Designing a nanobody against ribosomal protein uS10

How does a binder grip a surface that is part grease, part charge and part bare backbone? That is the problem posed by this site on uS10, a protein of the small ribosomal subunit. A helix with charged and nonpolar side chains leads through a loop into a strand, and any polar group that a binder covers needs a replacement for the water it loses.

Target sequence: MSQQARVRLAGTSPEDLDDICADVREIANKTGVELSGPVPLPTKTLEVPSRKSPDGEGTATWEHWEMRVHKRLIDIDADERALRQLMRIQVPNDVSIEIVLED

Starting nanobody: QVQLVESGGALVQPGGSLRLSCAASGFTSSISIMRWYRQAPGKEREWVAGILLSSGATSYEDSVKGRFTISRDDARNTVYLQMNSLKPEDTAVYYCAANGVFPPPPGGRAYYWGQGTQVTVSS

Numbering runs sequentially along each chain and follows no antibody scheme. None of these binders has been made or tested, so every structure and outcome is computed.

At the start, the binder's CDR2 lies against target Met87, Ile99 and Leu101, its framework forms salt bridges with target Arg84 and Arg88, and its CDR3 covers the strand around Ser96. Each candidate is made from the baseline, the best design so far, and judged against it.

1. Would you keep L52W or drop it? Drop it; predicted binding suffers. Binder Leu52 nestles against target Met87, Ile99 and Leu101, a nonpolar patch well suited to leucine. With tryptophan the binder cannot be placed reliably, so we can only infer that the ring is too bulky.

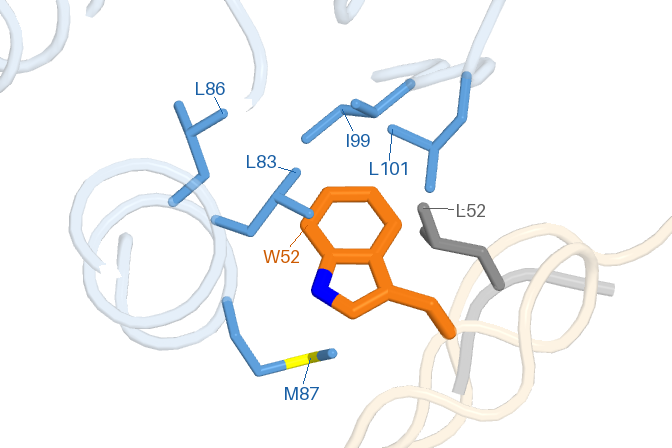
The L52W change, old side chain gray and new one orange, with target residues including Met87, Ile99 and Leu101 in blue. Here and below, any dashes link polar atoms that lie close in one sampled model; the description keeps to bonds found in a majority of the models.

2. Does V101I/A110Y lose affinity for the target? No, it is predicted to gain affinity, and both changes enter the baseline. Binder Val101 only grazes target Ser96, whereas isoleucine rests on Glu98. Binder Ala110 touches target Val95 and Ser96, and tyrosine extends that cover to Asn93 and Asp94. Binder Ser32 also gains a hydrogen bond to the target's Ile97 backbone. Broader coverage probably helps, though we cannot divide the credit.

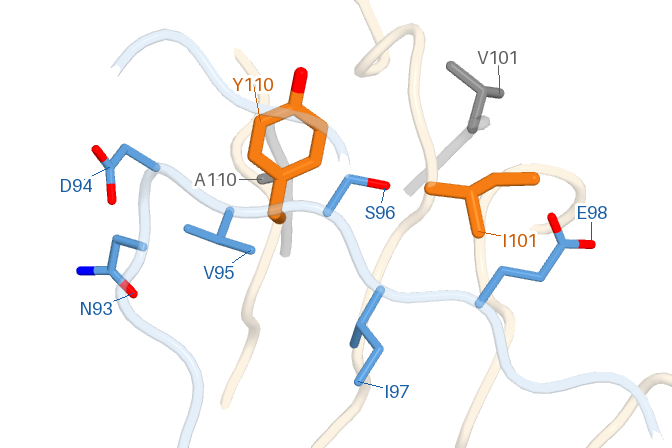
V101I/A110Y beside the target stretch from Asn93 to Glu98.

3. Is S54Y/A57F positive, negative or null for affinity? Negative, the prediction says. The tyrosine meets target Val100, and the phenylalanine reaches Glu80, Leu83 and Met87, on a helix that alanine scarcely touches. But binder Ser54's hydrogen bond to the target's Ile99 backbone disappears, as does the salt bridge from binder Lys65 to target Glu80. The added packing may not repay those polar losses.

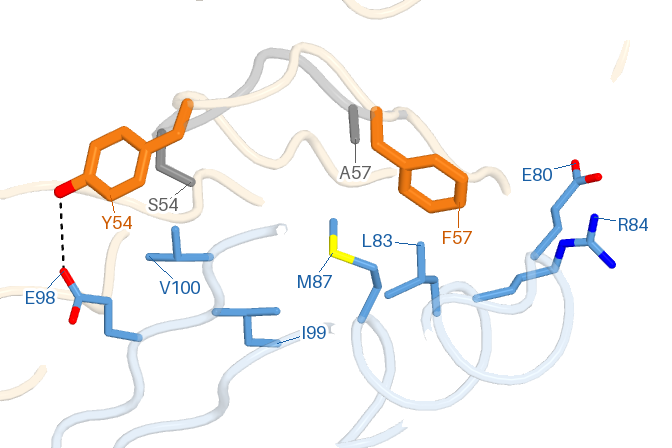
S54Y/A57F with target Glu80, Leu83, Met87, Ile99 and Val100.

4. Where does S55Y/N99T land relative to the baseline? Far below it in predicted binding. Beforehand, binder Ser55 brushes target Leu101 and binder Asn99 lies against target Ile97. Afterward there is no trustworthy arrangement of the complex, so contacts cannot tell us which change is responsible.

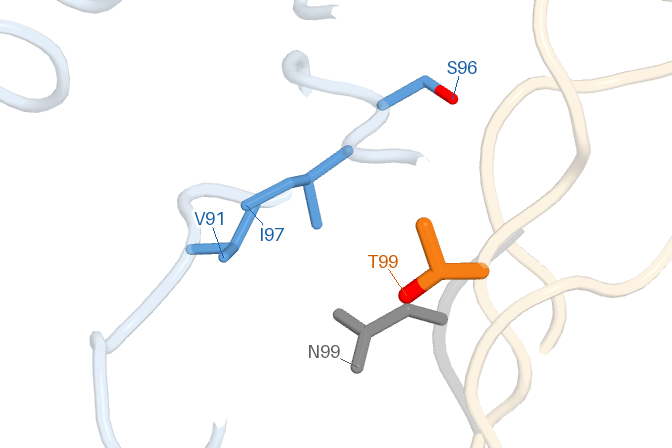
The N99T change with target Val91, Ser96 and Ile97.

5. What does T58F/S59Q do to the strength of the complex? It weakens the modelled complex greatly. Yet binder position 58 still only skims target Met87, and Gln59 sits on target Arg84 and Met87 as serine does. Binder Phe102 loses touch with target Leu46, but the contacts hardly explain so large a fall.

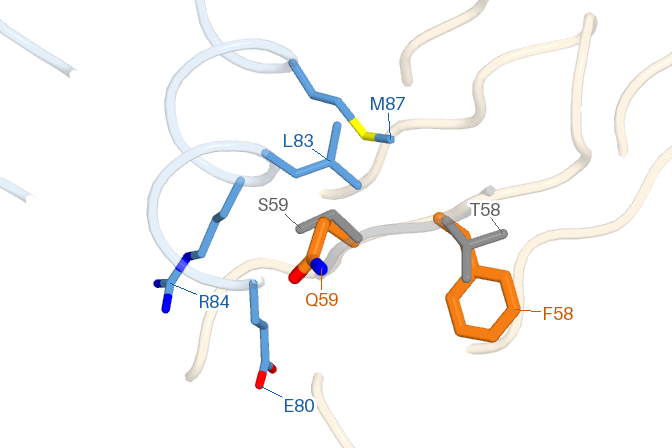
T58F/S59Q beside target Glu80, Leu83, Arg84 and Met87.

6. Would A57L/Y110G bind less well than the baseline? Yes, it is expected to. Leucine adds contact with target Glu80, Leu83 and Met87, while glycine gives up the tyrosine's packing from Asn93 to Ser96 and makes a backbone hydrogen bond with Asn93. The whole binder shifts, its Ser32 now bonding to target Ile99 instead of Ile97. Either change could be at fault.

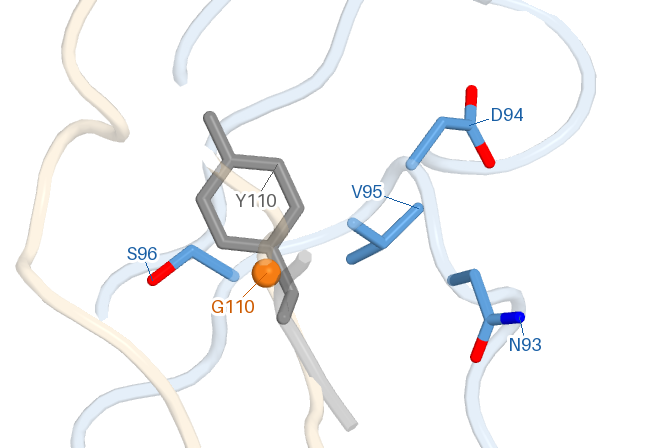
The Y110G change with target Asn93, Asp94, Val95 and Ser96.

7. Would you keep G100L or drop it? Keep it; predicted binding improves greatly, and this becomes the baseline. Binder Gly100 makes a backbone hydrogen bond to target Ser96, whereas leucine merely grazes Ser96 and Ile97, so the contacts do not account for the gain. Glycine is unusually flexible, and replacing it may steady CDR3 in a shape that suits the strand.

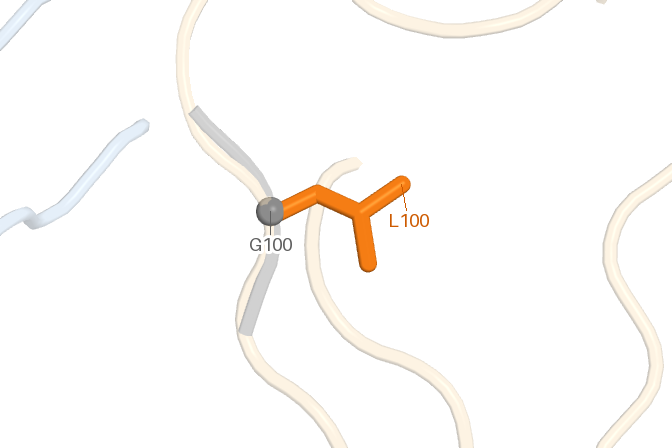
The G100L change, with no target residue near enough to draw.

8. Does F102L/Y110G lose affinity? Yes, computed affinity falls. Binder Phe102 leans on target Val69 and bonds through its backbone to Ser96, while leucine only brushes Ser96. Glycine at 110 retains the backbone bond with target Asn93 but loses the ring's packing. Two aromatic contacts vanish together, so their costs are entangled.

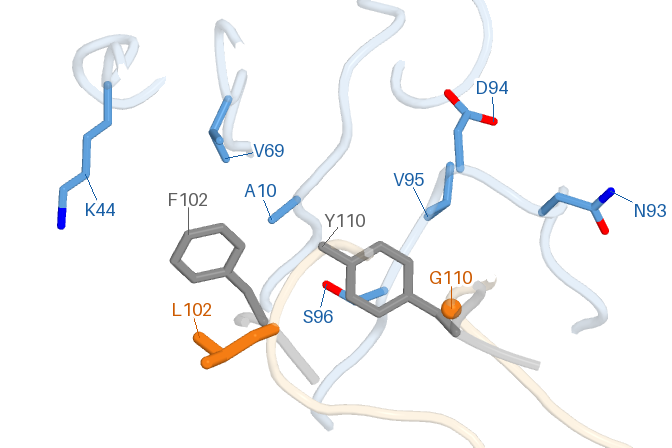
F102L/Y110G with target Val69 and the stretch from Asn93 to Ser96.

9. How would you rate Y110G alone: positive, negative or null? Strongly negative for predicted affinity. The backbone bond with target Asn93 survives, but the packing from Asn93 to Ser96 goes, and binder Phe102 leaves target Val69. We can now infer that the tyrosine side chain matters, probably as a broad face laid across the target's loop. Why the fall exceeds that of F102L/Y110G is unclear.

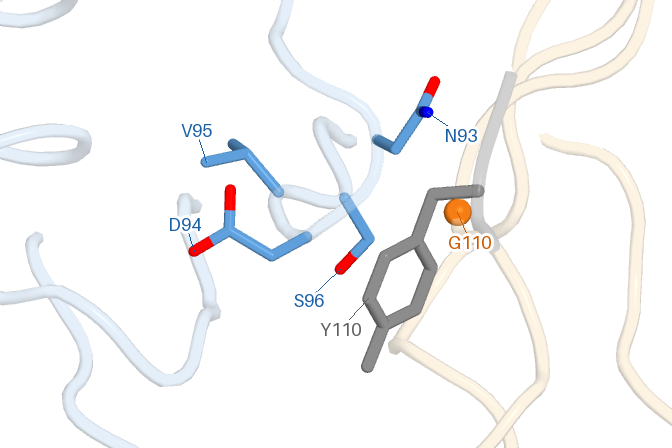
Y110G beside target Asn93, Asp94, Val95 and Ser96.

10. Where does F102I land against the baseline? Below it, by prediction. Isoleucine holds no lasting contact with the target, giving up both Val69 and the hydrogen bond to Ser96. Being nonpolar seems insufficient here, since neither leucine nor isoleucine reproduces the reach of the ring.

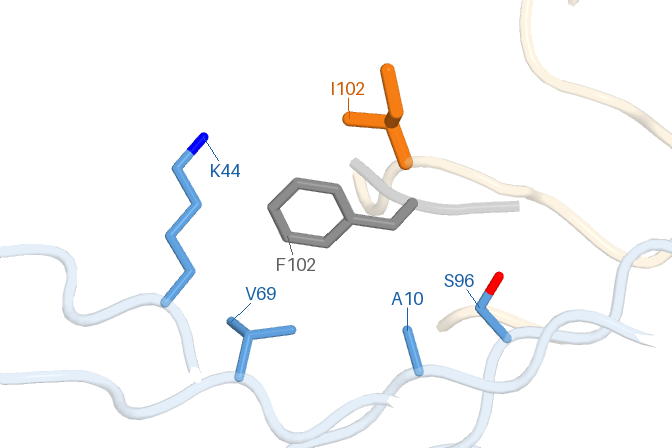
F102I with target Ala10, Lys44, Val69 and Ser96.

11. What does R35K/S59K do to the complex? It is predicted to weaken it. In the baseline, Arg35 of the binder's CDR1 bonds to the backbone of target Met87 and Ile89, and binder Ser59 rests on Arg84 and Met87. The candidate sits differently altogether, with Lys35 bonding to target Ser50 and Lys59 pairing with target Glu63, beside His64 and Trp65. A positive charge near target Arg84 might disfavor the original placement, but neither change is isolated.

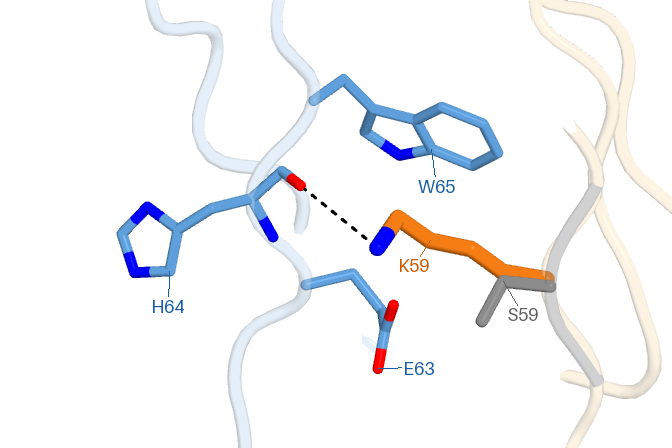
The S59K change near target Glu63, His64 and Trp65, with the old binder laid onto the new pose.

12. Would R35L bind less well than the baseline? Yes, less well in the prediction. A leucine side chain cannot donate hydrogen bonds, so those to target Met87 and Ile89 give way to a faint touch on Met87. Binder Tyr110 also stops packing against target Asn93. The cost could come from the missing bonds, or from putting a greasy group beside polar backbone.

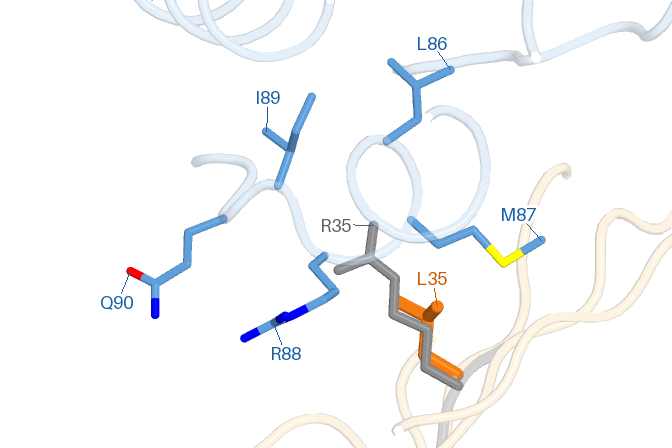
R35L beside the target stretch from Leu86 to Gln90.

13. Would you keep Y110N/Y111Q or drop it? Drop it; predicted binding suffers badly. Binder Asn110 adds a hydrogen bond to the target's Asn93 backbone but loses Asp94, and Gln111 hardly reaches Asn93, on which Tyr111 rests. Although this target loop is largely polar, it appears to prefer aromatic cover to smaller amides.

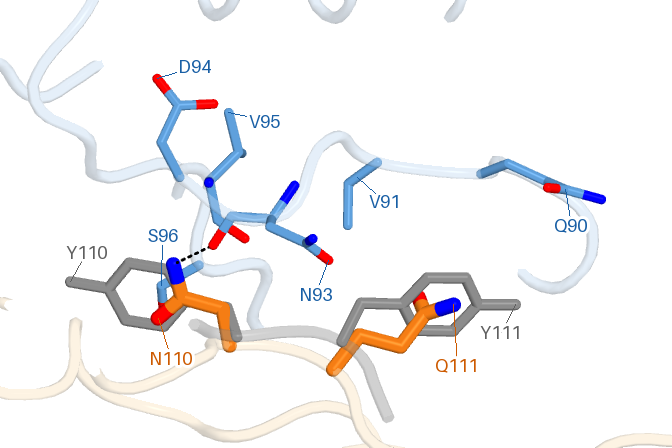
Y110N/Y111Q with target Val91, Asn93, Asp94, Val95 and Ser96.

14. Does L100F lose affinity? No, predicted affinity is about preserved, and the baseline keeps leucine. Both side chains only skim target Ser96 and Ile97. That fits the idea that this position acts through the shape of the binder's loop, where either residue serves better than glycine.

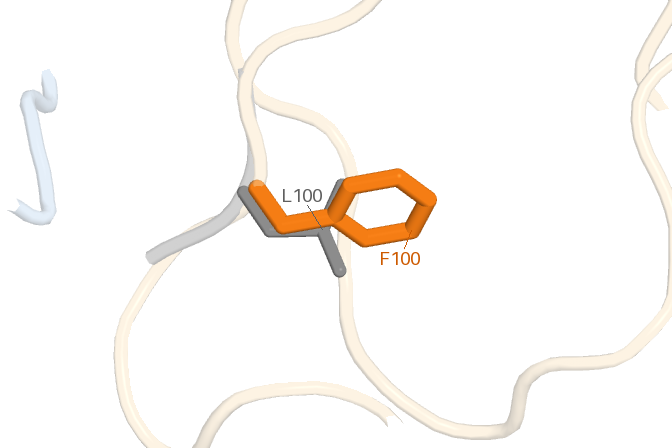
The L100F change, with no target residue close enough to show.

15. Is R35G positive, negative or null? Null, as far as the prediction can tell, so binder Arg35 stays. Glycine has no stable target contact, which suggests that the bonds to target Met87 and Ile89 are dispensable. The trouble with R35L, then, more likely lies in what leucine brings than in what arginine leaves behind.

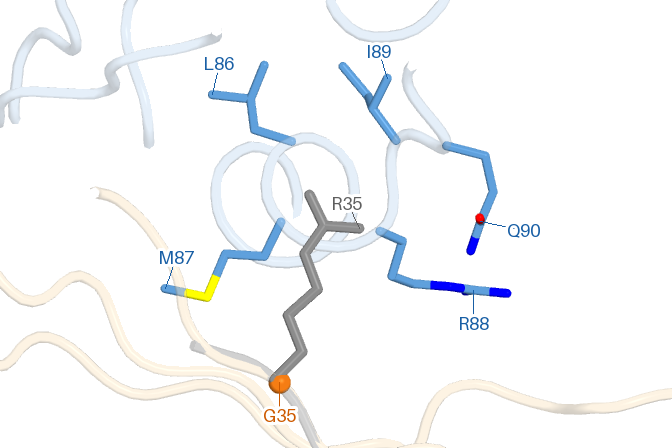
R35G with target Met87, Arg88, Ile89 and their neighbors.

16. Where does S55Y alone land? Below the baseline in computed binding. Tyrosine settles on target Val100 and Leu101, where serine makes little contact, but neighboring binder Ser54 loses its bond to the target's Ile99 backbone, and binder Tyr110 its packing on Asn93. As with S54Y/A57F, a ring in CDR2 may cost more in hydrogen bonding than it earns in packing.

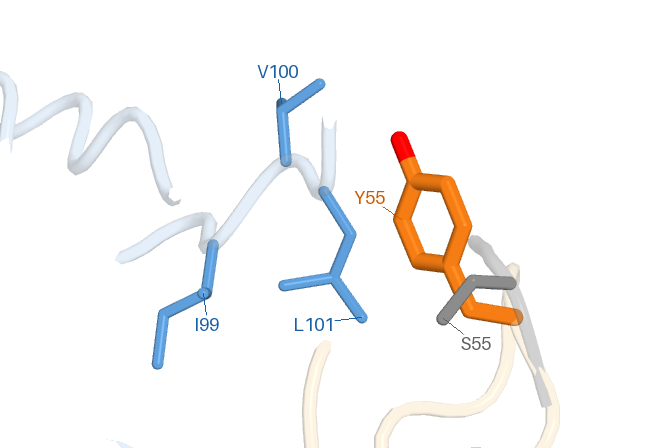
S55Y beside target Ile99, Val100 and Leu101.

17. What does G50F do to the strength of the complex? It weakens it sharply, by prediction. Binder Gly50, in CDR2, lies just within reach of target Met87, and with phenylalanine no dependable placement emerges. There is plausibly no room for a ring so near the helix.

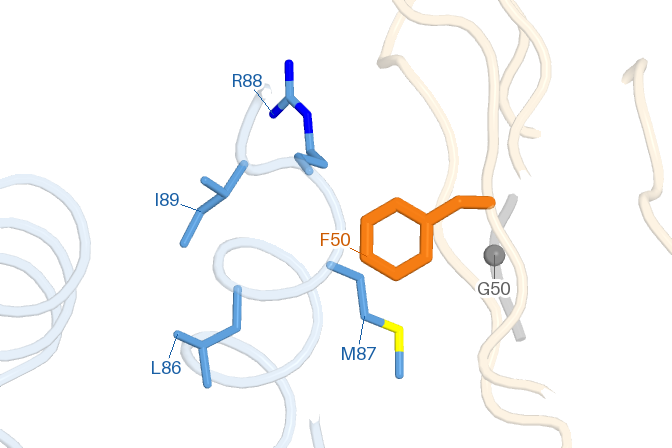
G50F with target Leu86, Met87, Arg88 and Ile89.

18. Would G108Q bind less well than the baseline? Yes, it is expected to bind far less well. Binder Gly108 lightly touches target Asn93, and glutamine finds no steady partner, a difference too small to explain the result. Perhaps CDR3 needs a backbone turn here that glycine makes most easily.

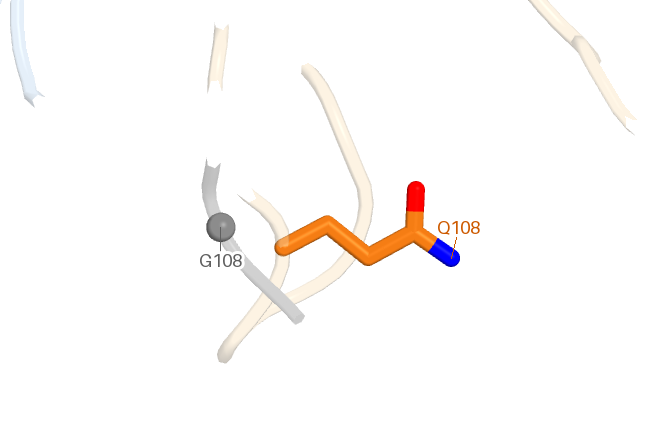
The G108Q change, with no target residue within drawing distance.

The best design overall is candidate 7, which carries G100L/V101I/A110Y. It is predicted to bind far better than the start, and its interface is modelled with confidence.

Final nanobody: QVQLVESGGALVQPGGSLRLSCAASGFTSSISIMRWYRQAPGKEREWVAGILLSSGATSYEDSVKGRFTISRDDARNTVYLQMNSLKPEDTAVYYCAANLIFPPPPGGRYYYWGQGTQVTVSS

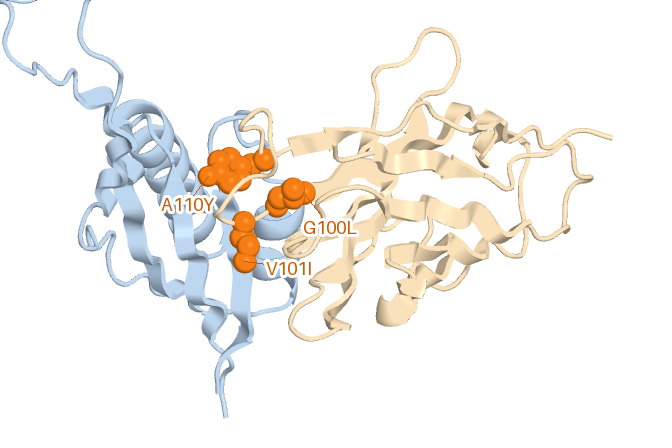
The whole final complex, with the target pale blue, the binder pale orange and the side chains that differ from the start as orange spheres.

So what does this target want? The predictions favor aromatic side chains in CDR3, above all binder Tyr110 across target Asn93 to Ser96, along with Phe102 against target Val69. Binder Ile101 and Tyr111 add packing, though neither is tested alone. Binder position 100 does better with leucine or phenylalanine than with glycine, while positions 50 and 108 are best left as glycine.

In CDR2, the predictions favor modest side chains: Leu52 on the target's Met87, Ile99 and Leu101 patch, Ser54 bonded to the strand's backbone, and Ser59 against the helix. Binder Asp62 and Lys65 form salt bridges with target Arg84 and Glu80, of untested worth, and binder position 35 accepts arginine or glycine more readily than leucine. What the predictions discourage is crowding CDR2 with larger side chains or stripping the rings from CDR3.